The starting design was a nanobody modelled against a cyclic nucleotide-binding protein from Pseudonocardiaceae, which it met with all three CDR loops and part of its framework.

Target sequence: MDGQPVRLRDGRTVFVTRVSPADAEELGEALVEADRDTLYRRFCGPPPKVTPRLLAHLTELDFDRRYALVARDEAGKGVAIARYEATIQPGVAEIAVAVKPGWRRAGLATALVTKLAEAASRHGFSEFAATYLADNRAVADLLDSAGARRVITDGLADAAVRLPSQTSTVDL

Starting nanobody: QLQLVESGGGLVQAGGSMRLSCAASGSFFFYNMGWHRQAPGKQRELVAAIISYLIMYDDSVKGRFTISRDNTKNTVYLQMNSLKVEDTAVYYCARFALFGWYAAYWGQGTQVTVSS

A model of the two together, with the target as the first chain:
């Protein structure tokens, strides 16, 4: 199994790798599933169509200003994705994380976001920004525990969290 | 707080042009913005979006509509050319979350009516 093993609080192990173009088909299927949930909840608007151009955009990354990680179970199935993308505000990256329902509340999102924060700090970012549903307790708890400050408007939360300072030393 | 205010709608003859504007204000400025529309009796549909540097259009408007942004004015535009009666709708400005593509905030909407 390729990737960095991560042991979850519930005893399961996932394998974390950088997202690559090989992940495009599986990501496309996951986006279609998430779209249905989003349309039913409070947003009432369809997302962009899942096209080869969108999937290429999401999976062809420089791992500097746009960085993404996928976690896979022992069978190789993707169970979580986390990503950051630079914003137009210097030093600020927007993050997103999605964890499949059967894999929530086991520390997986925290593990992925921690790895993203380490990567973002190395690449000159000092702050993460996130937008999420205000009733999404898992994301809210994660960001609050990281010291996020947030504003809630119309059922949506916008949050910002300072990234820890990195030393100038590169870890292996 | 983020606020989205649309302007520029109105009545136009088929074949004509119109430019919509969406001014964004508030504590955050995010890179993902777009336009949806809702015709009478229909579901809201995506028209155009800017997602990071990727620009996407619904097939029904490709080649006729152009989305653009002016970051110095915190404003997103929708230039609509070669308008058809089928383009008649309330047009909503939206801000998207990075992942999941759903709209995070909506404006109040601006009516566009295309007469034959």

Numbering runs sequentially along each chain, without an antibody scheme. In CDR3, Phe99 lay against target Ile81, Arg83, Ala96 and Ala98, and Trp101 against a patch of target leucines and prolines. CDR2 rested on the target helix bearing Arg53 and His57, while CDR1 reached target Ile88 and Glu94. All structures and outcomes were computed rather than measured, so each statement about binding is a prediction from a modelled interface score.

## Variant 1: Tyr102Arg

Arginine replaced CDR3 Tyr102, which had no steady contact with the target. Predicted affinity decreased sharply, and the variant could not be placed reliably. The starting contacts did not explain the loss.

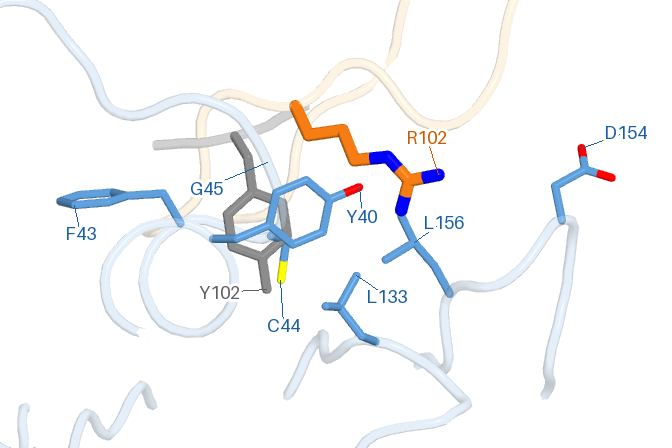
Tyr102Arg near target Tyr40, Cys44 and Leu133, with the old side chain gray, the new one orange and target residues blue. Here and below, any dashes link polar atoms that lie close in one sampled model; only those that persist from model to model count as bonds in the text.

## Variant 2: Phe29Asn

In CDR1, Phe29 leaned on target Ile88 and was changed to asparagine. The variant ranked worse. Asn29 only grazed target Ala129, Thr131 and Asp158, suggesting that the loop had lost a useful hold on Ile88.

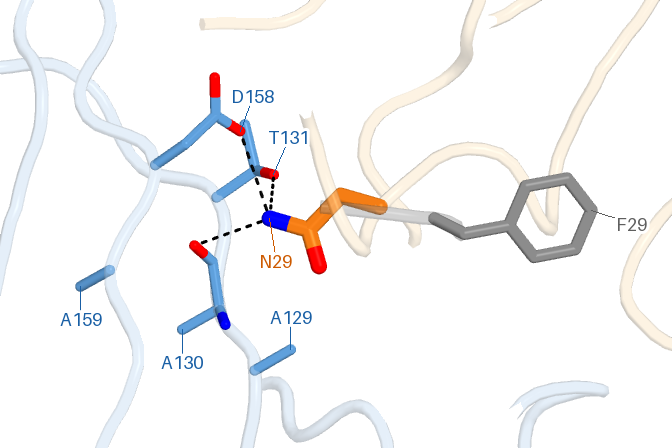
Phe29Asn near target Ala129, Thr131 and Asp158, with the old binder superimposed on the new pose.

## Variant 3: Ala104Val

Ala104 of CDR3, in faint contact with target Phe43, Thr131 and Leu156, became valine. The result was far inferior by the score. No dependable pose emerged, perhaps because a branched side chain lacked room.

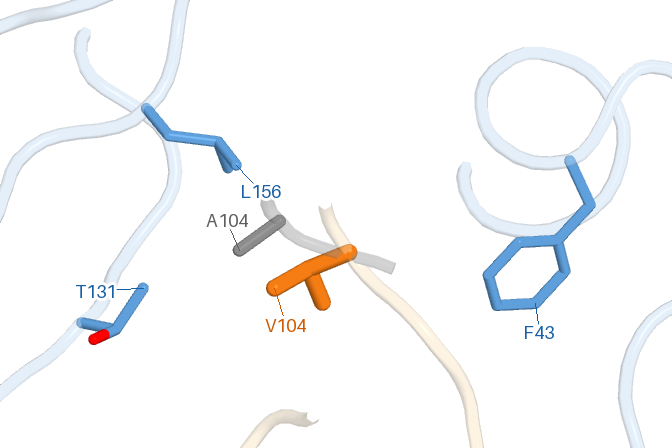
Ala104Val beside target Phe43, Thr131 and Leu156.

## Variant 4: Phe29Val

Valine took the place of binder Phe29 against target Ile88. Predicted affinity was essentially unchanged, and the starting design remained the running best. Unlike asparagine, valine preserved that contact, which apparently needed no aromatic ring.

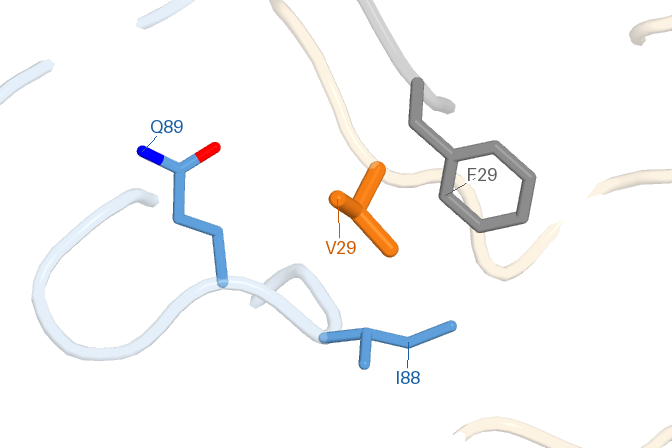
Phe29Val beside target Ile88 and Gln89.

## Variant 5: Phe30Gly

This substitution removed a CDR1 ring that lay against target Glu94 and Ala129. Predicted affinity increased, and Phe30Gly was carried forward. Gly30 made no lasting contact, but binder Tyr31 gained a hydrogen bond to the backbone of target Thr87, and binder Leu98 settled against target Arg83 and Ile95. Less bulk or a freer backbone may have let both loops seat better.

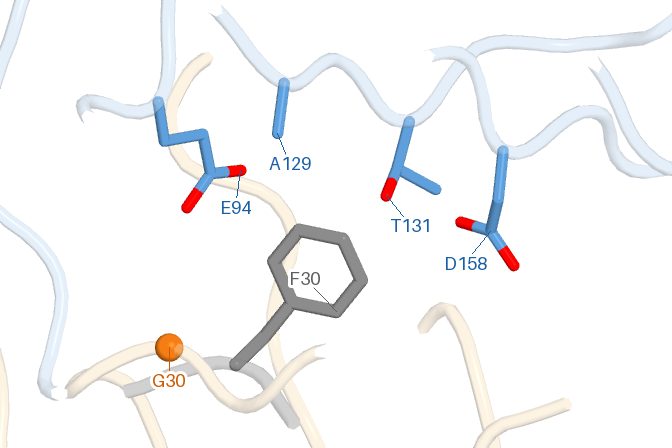
Phe30Gly with target Glu94, Ala129, Thr131 and Asp158.

## Variant 6: Gly100Asn

Gly100 in CDR3, which just brushed target Pro47, became asparagine. The variant ranked better, making Phe30Gly + Gly100Asn the running best. Asn100 only lightly met target Ala96 and Val97, so the benefit was probably indirect. Among other shifts, binder Leu98 reached target Tyr84, and binder Phe28 reached target Thr87 and Glu94.

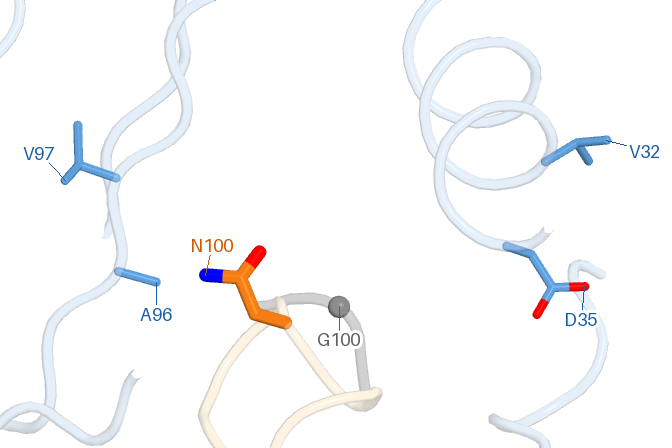
Gly100Asn near target Ala96 and Val97.

## Variant 7: Tyr105Ile

Isoleucine replaced CDR3 Tyr105, which covered target Leu156 and Asp158 and hydrogen-bonded to the latter. A large decrease in predicted affinity followed. Ile105 retained only the leucine contact; shorter and without a hydroxyl, it presumably had little to offer the aspartate.

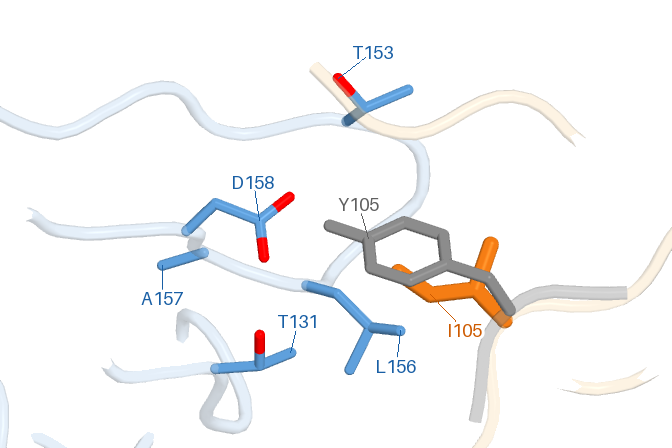
Tyr105Ile beside target Leu156 and Asp158.

## Variant 8: Ala97Phe

Ala97 of CDR3, resting on target Thr131, was enlarged to phenylalanine. The variant ranked about level with the running best and was not retained. The ring added target Tyr40, Tyr132, Leu133 and Leu156 to its neighbours, but CDR1 lost contacts, possibly cancelling the gain.

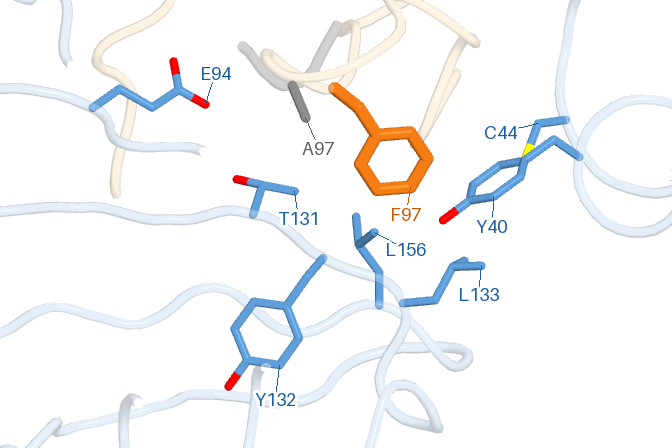
Ala97Phe among target Tyr40, Thr131, Tyr132, Leu133 and Leu156.

## Variant 9: Phe29Gly

Binder Phe29, still against target Ile88, was reduced to glycine. The score hardly moved, and the running best stood. Gly29 formed a backbone-to-backbone hydrogen bond with the same isoleucine. Together with the asparagine and valine results, this suggested that staying in touch with that target loop mattered more than the means of doing so.

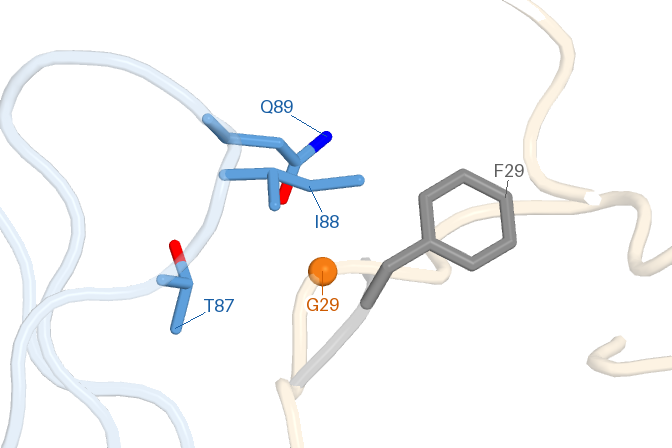
Phe29Gly alongside target Thr87, Ile88 and Gln89.

## Variant 10: Leu54Trp

The binder's Leu54, in CDR2, sat against target Arg53, Leu54 and His57 and was exchanged for tryptophan. This variant ranked far worse. The indole touched the same residues, yet binder Ser27 and Phe28 lost contacts. Extra bulk against the helix may have shifted the whole nanobody.

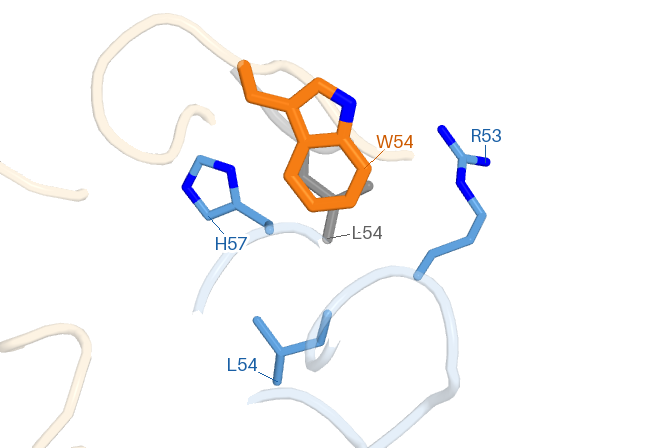
Binder Leu54Trp against target Arg53, Leu54 and His57.

## Variant 11: Arg95Gly

Glycine replaced CDR3 Arg95, which formed a salt bridge with target Glu94 and a hydrogen bond with target Thr131. Predicted affinity decreased. Both interactions vanished, and binder Phe99 left target Leu27, Leu31 and Ile81. The arginine therefore seemed both to complement an acidic surface and to help position its loop.

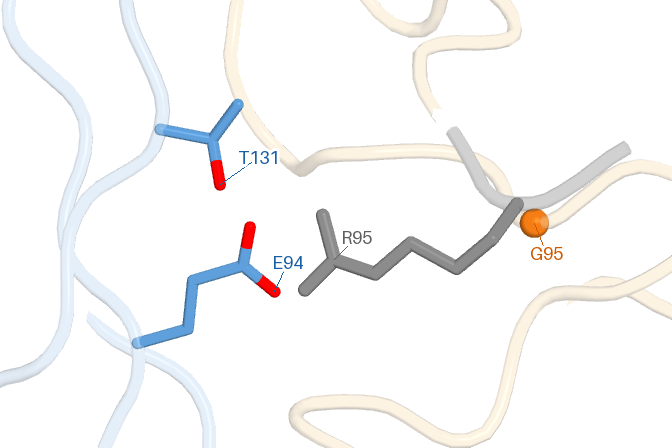
Arg95Gly with target Glu94 and Thr131.

## Variant 12: Phe28Gly

Phe28 in CDR1, which contacted target Thr87, Glu94 and Ala129, became glycine. The variant was comparable by the score and was not adopted. Gly28 had no stable partner, and binder Ser27 lost its backbone hydrogen bond to target Gln89, implying that these contacts contributed little on balance.

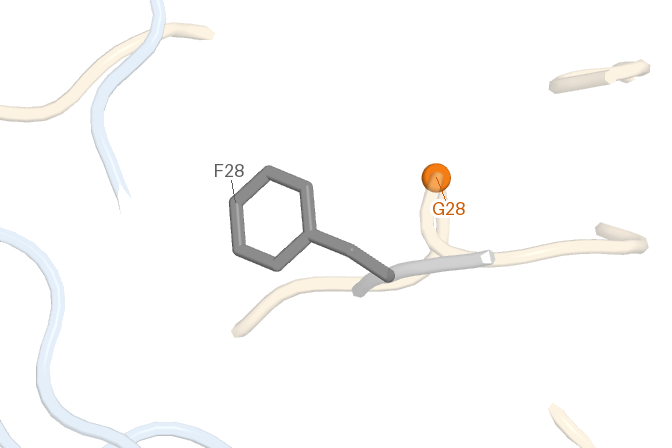
Phe28Gly with the old binder overlaid on the new pose and no target residue close enough to draw.

## Variant 13: Trp101Gly

CDR3 Trp101, nestled against target Leu31, Pro48, Leu54 and Leu58, was changed to glycine. Predicted affinity decreased steeply. Gly101 merely skimmed target Phe43. The likely cost was uncovering a hydrophobic patch that the broad indole had shielded from water.

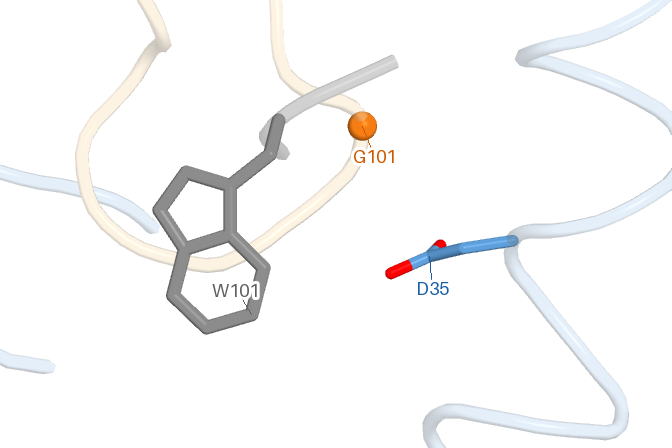
Trp101Gly near target Asp35, with the old binder superimposed on the new pose.

## Variant 14: Leu54Tyr

Tyrosine was substituted for binder Leu54, whose partners were target Arg53, Leu54 and His57. It proved inferior by the score, though less so than tryptophan. Those partners remained while CDR1 contacts rearranged, again consistent with an aromatic ring fitting the helix less well than leucine.

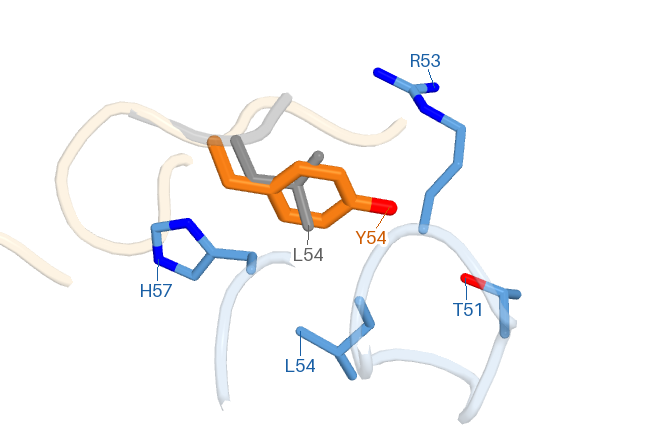
Binder Leu54Tyr beside target Thr51, Arg53, Leu54 and His57.

## Variant 15: Tyr53Asp

Tyr53 of CDR2, lying on target His57, became aspartate. Predicted affinity stayed about the same, and the running best was kept. Asp53 scarcely reached the histidine, so the ring's contact appeared dispensable.

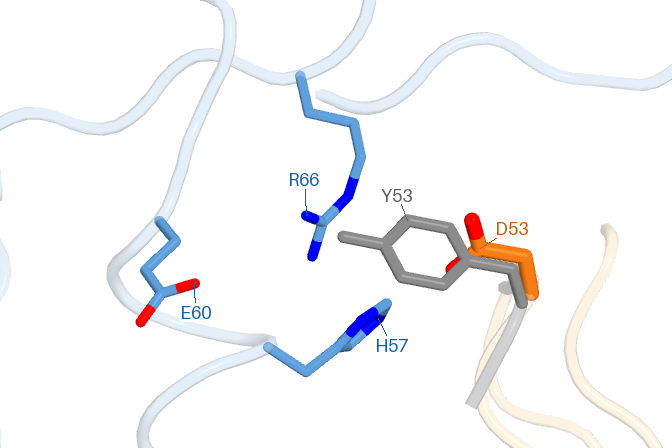
Tyr53Asp near target His57, Glu60 and Arg66.

## Variant 16: Tyr105Glu

Glutamate replaced binder Tyr105, the neighbour of target Leu156 and hydrogen-bond partner of target Asp158. The variant ranked much worse. Glu105 brought a negative charge close to that aspartate. Repulsion probably compounded the loss of the tyrosine's interactions, which had been costly with uncharged isoleucine too.

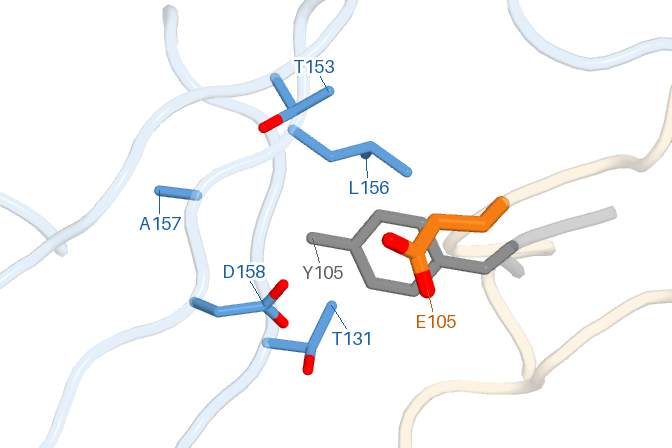
Tyr105Glu beside target Leu156 and Asp158.

## Variant 17: Ala103Asp

Ala103 in CDR3, set against target Leu133, was changed to aspartate. By the score, the variant was greatly inferior. Asp103 still met the leucine, and holding a charge against a nonpolar side chain probably displaced water without a compensating interaction.

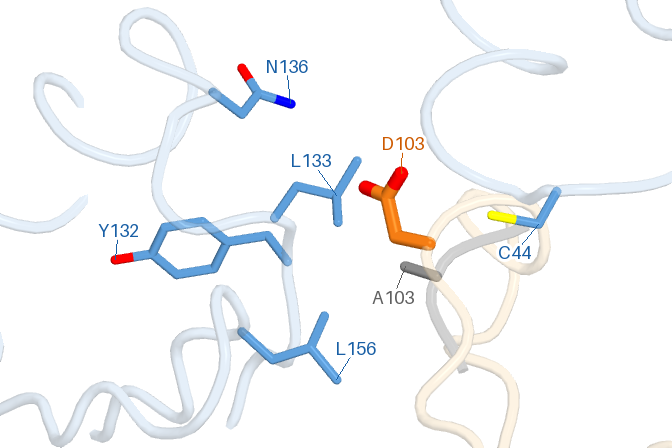
Ala103Asp near target Cys44, Leu133 and Leu156.

## The final design and the target's preferences

The best design overall was Phe30Gly + Gly100Asn. It ranked far better than the start, and its interface was predicted with moderate confidence.

Final nanobody: QLQLVESGGGLVQAGGSMRLSCAASGSFFGYNMGWHRQAPGKQRELVAAIISYLIMYDDSVKGRFTISRDNTKNTVYLQMNSLKVEDTAVYYCARFALFNWYAAYWGQGTQVTVSS

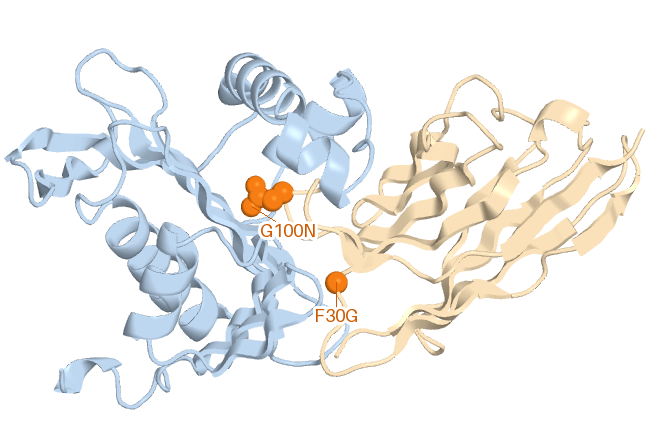
The final complex, with the target pale blue, the binder pale orange, and Phe30Gly + Gly100Asn as orange spheres.

The predictions favored an interface carried mainly by CDR3. They called for a large hydrophobic side chain, Trp101, on the target's leucine-rich patch; a positive Arg95 beside target Glu94; and an aromatic hydrogen-bond donor, Tyr105, at target Asp158. Binder Leu98 and Phe99 also packed extensively, although neither was substituted. Glycine was preferred at binder position 30 and asparagine at 100, apparently for their effects on neighbouring residues. Binder positions 28, 53 and 97 tolerated the substitutions tried, as did 29 when contact with target Ile88 survived.

In the binder, the predictions disfavored removing the side chains at 95 or 101, placing negative charge at 103 or 105, and replacing Leu54 with a large aromatic residue. They also weighed against asparagine at 29, isoleucine at 105, valine in place of the small Ala104, and arginine in place of Tyr102, which in the final design lay against target Tyr40, Cys44 and Leu133.